User: How can an antibody grip a site where exposed hydrophobic side chains lie among charged and polar ones? My target is a helix-turn-helix protein from the Terrabacteria group, and my binder is an Fv.

Target: MIKSEPRLWLIEKRGANNQQEVASKAGIDRSFYSQIENGSRNPSVNTAKKIAKALNFEWTLFFNQYGGDRQQ

Starting Fv: VH: EVQLVQSGAEVKKPGESLKISCKGSGYTFTSYLIGWVRQMPGKGLEWMGIISPEYSSARYSPSFQGQVTISADKSITTAYLQWSSLKASDTAMYYCARLRGPFGLDYWGQGTLVTVSS VL: DIVMTQTPLSSPVTLGQPASISCRSSQSLLLGFGSNLLSWLQQRPGQPPRLLIYDASKRFSGVPDRFSGSGAGTDFTLKISRVEAEDVGVYYCMQTLQQRKTFGGGTKVEIK

In silico complex, binder last:
Amino acid sequence: MIKSEPRLWLIEKRGANNQQEVASKAGIDRSFYSQIENGSRNPSVNTAKKIAKALNFEWTLFFNQYGGDRQQ
Amino acid sequence: EVQLVQSGAEVKKPGESLKISCKGSGYTFTSYLIGWVRQMPGKGLEWMGIISPEYSSARYSPSFQGQVTISADKSITTAYLQWSSLKASDTAMYYCARLRGPFGLDYWGQGTLVTVSS
Amino acid sequence: DIVMTQTPLSSPVTLGQPASISCRSSQSLLLGFGSNLLSWLQQRPGQPPRLLIYDASKRFSGVPDRFSGSGAGTDFTLKISRVEAEDVGVYYCMQTLQQRKTFGGGTKVEIK
Repeated sequence: MIKSEPRLWLIEKRGANNQQEVASKAGIDRSFYSQIENGSRNPSVNTAKKIAKALNFEWTLFFNQYGGDRQQ
Repeated sequence: EVQLVQSGAEVKKPGESLKISCKGSGYTFTSYLIGWVRQMPGKGLEWMGIISPEYSSARYSPSFQGQVTISADKSITTAYLQWSSLKASDTAMYYCARLRGPFGLDYWGQGTLVTVSS
Repeated sequence: DIVMTQTPLSSPVTLGQPASISCRSSQSLLLGFGSNLLSWLQQRPGQPPRLLIYDASKRFSGVPDRFSGSGAGTDFTLKISRVEAEDVGVYYCMQTLQQRKTFGGGTKVEIK
């Protein structure tokens, strides 16, 4: 569980977009997106898919041993 | 017009401290991660770690964990790489580079040569 | 760590002739939807590296079309169709799949 560590790989994927833009495109609350990004909350699979679609990456990065979260 | 300008070359003795800088301009500094890359004389590129200036949060390659400190001051759009006690084996060129999503390391600083010798 | 292996270590080339550089990763760099998280960097003598190719085959802005990238999964190639004097330098592949980035050992392209 990575609740206290920012997801730097996700920040990398967000690039020049601000959090509000990503949250709006993913159809989720900006504060919820912020919590996922800063590591204080974990996304469900459905939420992970929404964010991944908004930022055009494969949602399994949230769960892959060599993708996003499990690299730390 | 994206630029990363690094501090000048350093000549130091073993045991001394050092903090080198990487100043970003021409873009929103807090929107991107900054990575640090070492290149020892005549050798290839080595990943040292990254920082998010937005969160002041750094991650290190295992070889560099505990050996350096990566930090940033977003108010002056600057990232730092710092040693508390230099070793001769720290002699190298150090680059900062901007990490941008699908591009990887898209803009690089000019490098800071650090020479550590008795 | 994902290990990146480049060949050859040195590629002396006659001006105007092609050059080809190979990069192999110890693990697949393929994401779903066809993305391969592999970049190519060029470091000219005395200069910092610069980005040439991302996503295995896409040229970064300002990179001449004589540079092309190909490959997928674990095997990747950078080609220079006609080497020019300004292409002298060391070329590195870099995986961007993991947060902890890793580089190939480099391939020196030089004019013979």

Model: It has to cover the greasy surface while leaving polar groups either a partner or access to water. Every structure and binding change discussed here is a computational prediction, not an observation. Numbering runs sequentially along each chain, and the template is the best design so far.

User: What does light Q99Y do?

Model: This CDR-L3 glutamine hydrogen-bonds to the backbone of target W9 and rests against Q71. The mutant scores below the template and is dropped. It has no reliable pose, though the ring may be too bulky here.

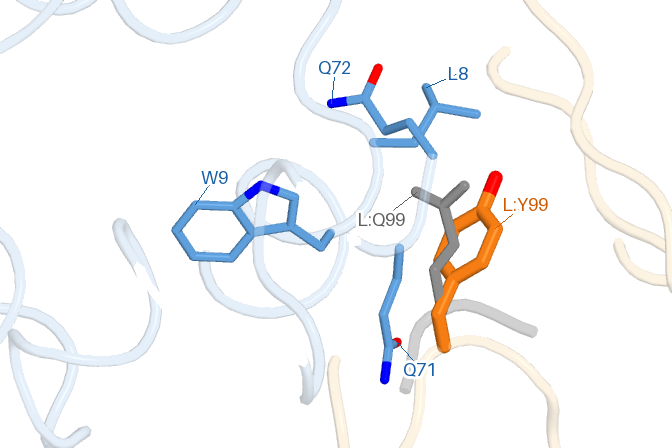
Light Q99Y, with the old side chain gray, the new one orange, and target L8, W9, Q71 and Q72 blue. Here and below, any dashes link polar atoms that lie close in one sampled model; a bond that most other predictions lack is treated as absent in the text.

User: And heavy I50M and S52I with light Q98S?

Model: In CDR-H2, heavy I50 lies against target L8, and heavy S52 grazes target L8 and I11. Light Q98 just reaches target Y66. Predicted binding is far weaker, so the template stays. Crowding near target L8 is plausible, but the pose is uncertain and no edit is isolated.

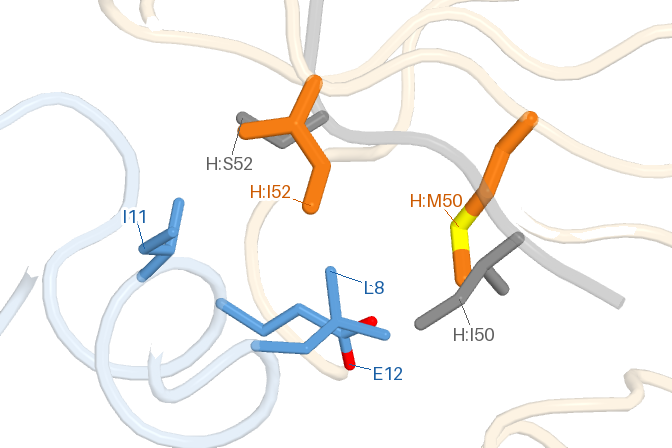
Heavy S52I and I50M beside target L8, I11 and E12.

User: What about heavy S31R, Y55F and R59K?

Model: Heavy S31 brushes target G15. Heavy Y55 contacts target P6, I11, E37 and N38, hydrogen-bonding to Q19 and E37. Heavy R59 forms a salt bridge with target E5, bonds to the P6 backbone and touches L8 and Q72. Predicted affinity is lower, and the edits are discarded. The geometry is unclear, but losing tyrosine's hydroxyl or arginine's branched tip could cost hydrogen bonds.

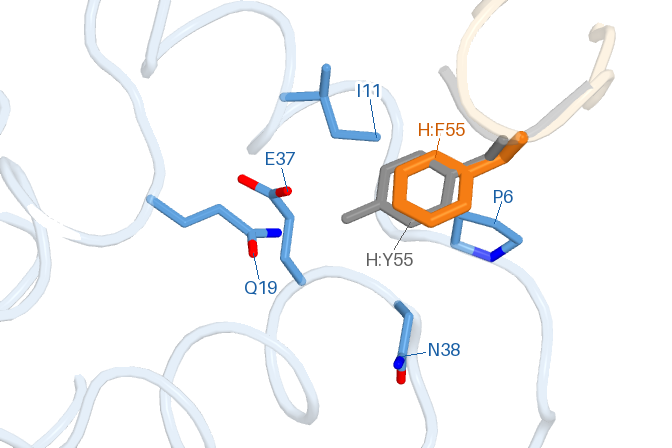
Heavy Y55F among target P6, I11, Q19, E37 and N38.

User: How does light F33K fare?

Model: This CDR-L1 phenylalanine only skims target E58. The mutant is expected to be a stronger binder and becomes the template. Lysine finds no lasting partner, while heavy S52 settles against target L8. Perhaps a positive charge suits this acidic edge better than an exposed ring.

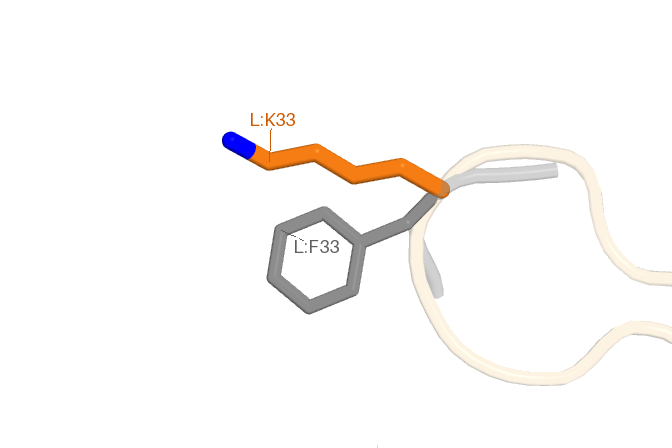
Light F33K, with the old binder laid onto the new pose and no target residue near enough to draw.

User: Suppose heavy S52D and R100E come with light G32N?

Model: Heavy S52 contacts target L8, heavy R100 grazes target A16, and light G32 has no steady partner. This mutant scores far below the template and is set aside. With no trustworthy pose, one guess is that burying aspartate beside leucine is costly.

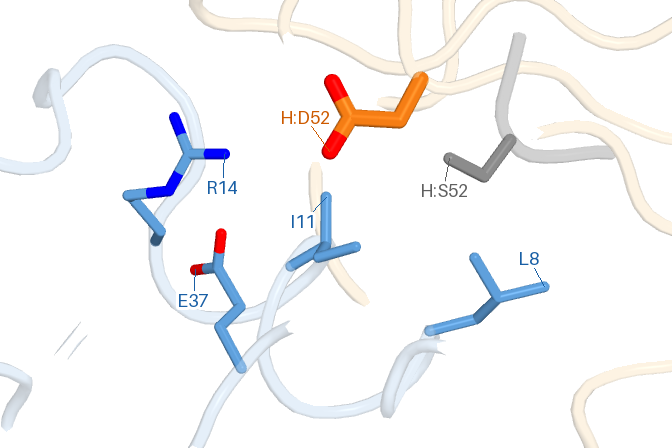
Heavy S52D near target L8, I11, R14 and E37.

User: And heavy R59Y alone?

Model: The arginine engages target E5, L8 and the P6 backbone. Replacing it is predicted to destabilize the complex greatly, so it stays. Tyrosine cannot be placed reliably, but it cannot form the salt bridge, which probably contributes.

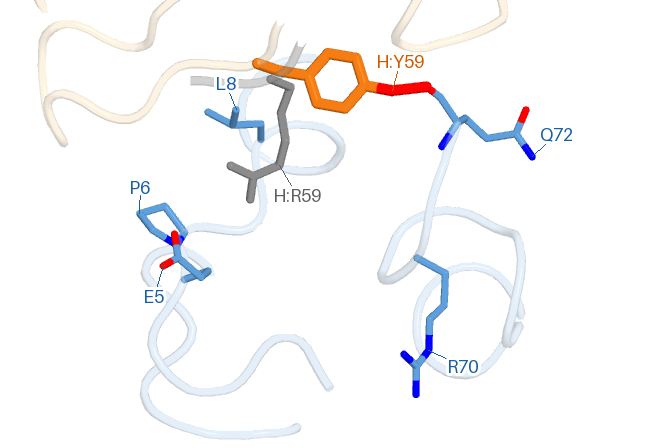
Heavy R59Y with target E5, P6, L8, R70 and Q72.

User: What happens with heavy R100V?

Model: This CDR-H3 arginine hardly reaches target A16. Predicted affinity is much higher, making this the template. Valine sits against target G15, and heavy Y55 gains packing with target E37, although light L31 loses its packing with target F57. A compact, uncharged side chain likely fits better against the glycine-alanine loop.

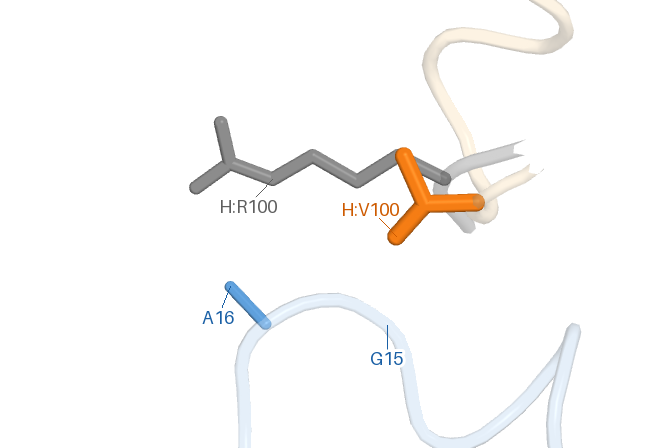
Heavy R100V beside target G15 and A16.

User: What of heavy S31Q with light K33V and Q99L?

Model: In this template, heavy S31 bonds through its backbone to target R14, light K33 has no stable contact, and light Q99 leans on target D69. Predicted binding is stronger, and all three edits carry forward.

Heavy Q31 keeps the backbone bond, adds hydrogen bonds to the backbone of target A16 and N17, and touches N18. Light L99 nestles against target L8, W9 and Q72, while light V33 remains unengaged. Glutamine's longer polar reach and leucine's hydrophobic fit could both help, but their shares cannot be separated.

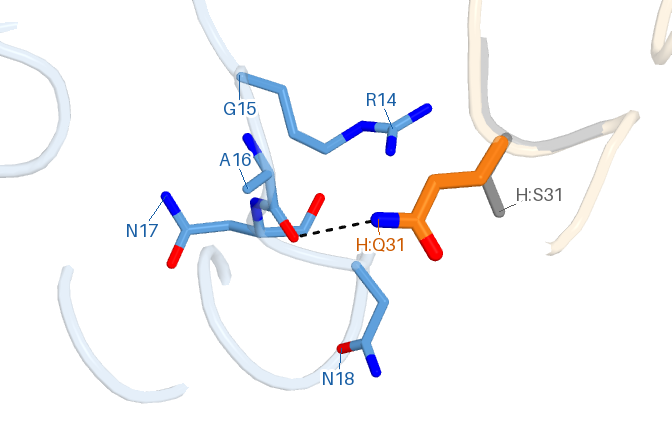
Heavy S31Q along target R14, G15, A16, N17 and N18.

User: How about light L31V?

Model: The leucine lightly touches target K13, N56, F57 and E58. Predicted affinity is about the same, and the template stands. Valine makes no persistent contact, suggesting those glancing touches add little.

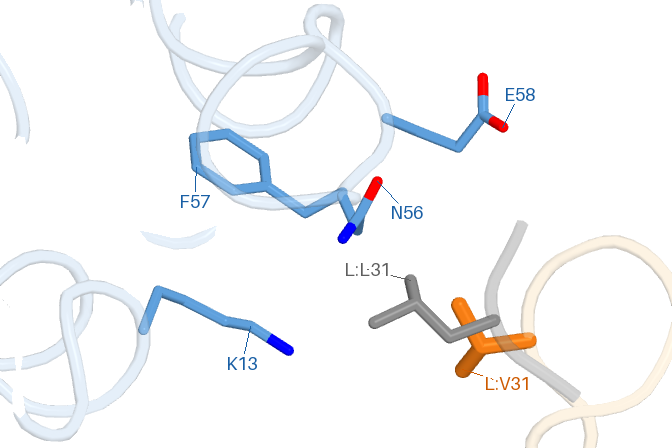
Light L31V near target K13, N56, F57 and E58.

User: And light K101N?

Model: This CDR-L3 lysine forms a salt bridge with target E12. The mutant scores about level with the template, so lysine remains. Asparagine has no steady partner, but target E12 gains a hydrogen bond from the heavy G101 backbone and packing from light L99, which may compensate.

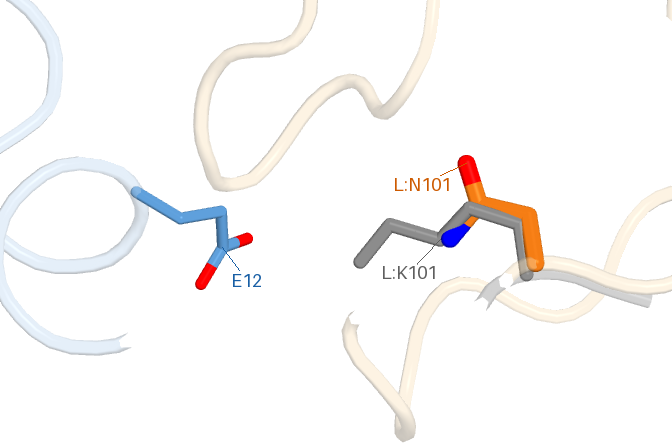
Light K101N with target E12.

User: What does heavy L33Y give?

Model: This CDR-H1 leucine lies across target L8, I11 and E12. The mutant is expected to be a much weaker binder and is not kept. Its pose is uncertain; the snug space against the helix probably cannot take a ring.

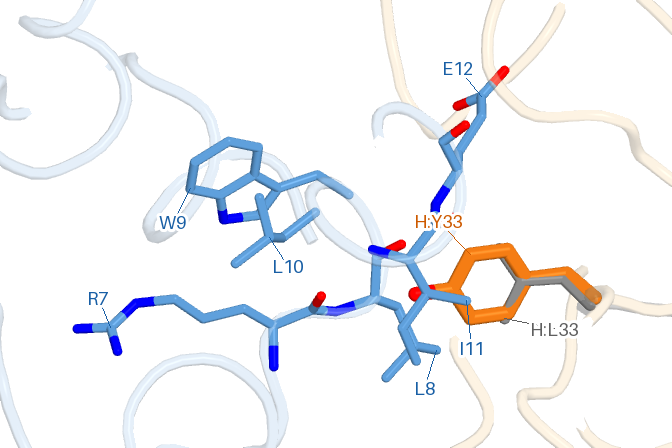
Heavy L33Y, laid onto the earlier design's pose, with target R7 through E12.

User: And light R100Q?

Model: This arginine has no regular contact with the target. Predicted binding is essentially unchanged, and the template holds. Glutamine is equally unengaged, so the charge seems dispensable.

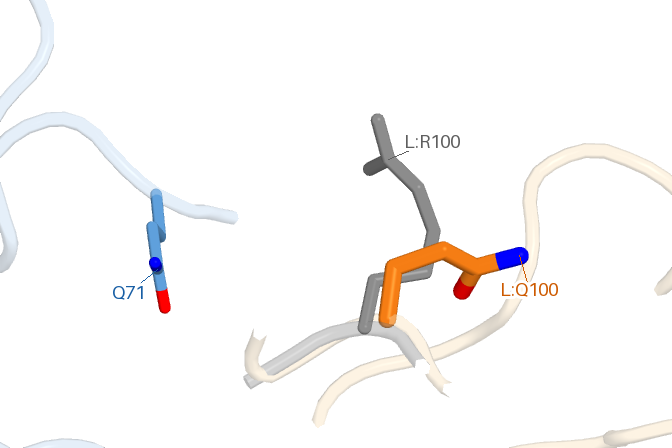
Light R100Q near target Q71.

User: What if heavy S52V, S57M and G101Q are combined?

Model: Heavy S52 meets target L8, heavy S57 meets target P6, and heavy G101 shares a backbone-to-backbone hydrogen bond with target E12. Predicted affinity is far lower, so none is retained.

Valine now touches target I11, methionine covers P6 and L8, and glutamine packs and hydrogen-bonds with E12. However, heavy Q31 loses its bonds to target R14 and N17 and its contact with N18. The added bulk may shift the binder away from that loop.

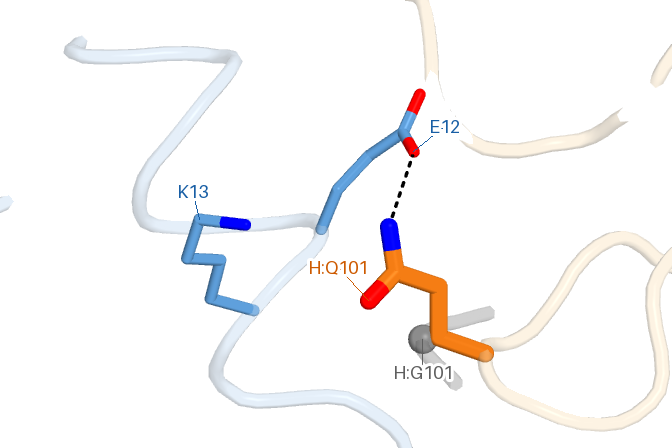
Heavy G101Q beside target E12 and K13.

User: How does light R100G compare?

Model: Again the arginine has no steady partner to lose. The mutant scores roughly even with the template, which stays. Glycine makes no lasting contact either, so this side chain apparently matters little.

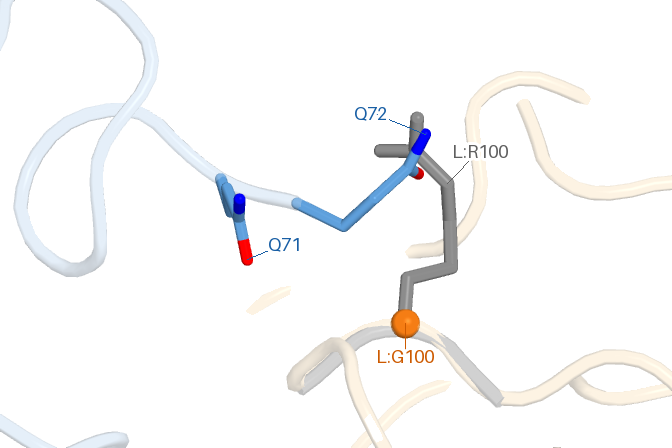
Light R100G near target Q71 and Q72.

User: And heavy S57N?

Model: The serine rests on target P6. Predicted affinity hardly moves, and serine is kept. Asparagine makes the same contact, so either small polar residue seems adequate.

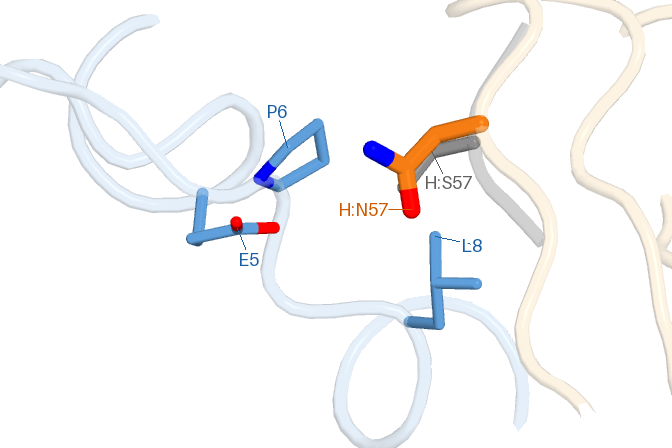
Heavy S57N with target E5, P6 and L8.

User: Which design comes out best overall?

Model: The one carrying heavy S31Q and R100V with light F33V and Q99L. Its predicted binding is far stronger than the start's, and its interface is modelled with confidence.

Final Fv: VH: EVQLVQSGAEVKKPGESLKISCKGSGYTFTQYLIGWVRQMPGKGLEWMGIISPEYSSARYSPSFQGQVTISADKSITTAYLQWSSLKASDTAMYYCARLVGPFGLDYWGQGTLVTVSS VL: DIVMTQTPLSSPVTLGQPASISCRSSQSLLLGVGSNLLSWLQQRPGQPPRLLIYDASKRFSGVPDRFSGSGAGTDFTLKISRVEAEDVGVYYCMQTLQLRKTFGGGTKVEIK

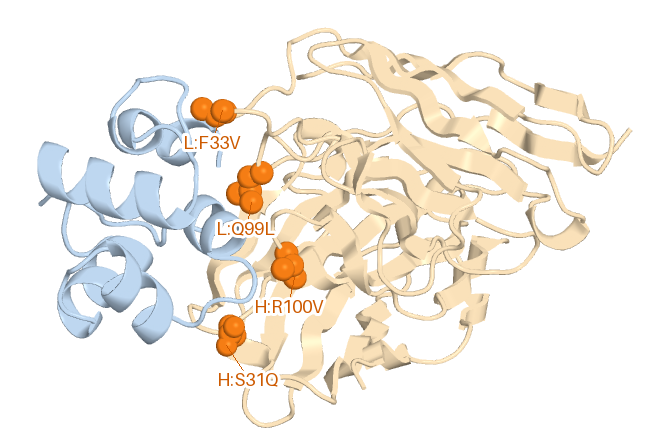
The whole final complex, target pale blue and binder pale orange, with side chains that differ from the start as orange spheres.

User: So what does this target want from a binder?

Model: The predictions favor aliphatic side chains around target L8, W9 and I11, supplied by heavy L33, heavy I50 and light L99. Beside them, they favor heavy Y55 for hydrogen bonds to target Q19 and E37, and heavy R59 for pairing with target E5. Along the target loop from G15 to N18, they favor compact heavy V100 and possibly the long, polar heavy Q31.

Light 31, 100 and 101 and heavy 57 tolerate the single edits tried. The predictions argue against tyrosine at heavy 33, heavy 59 or light 99. Heavy 52 and 101 look safest kept small, though that evidence comes only from combined edits.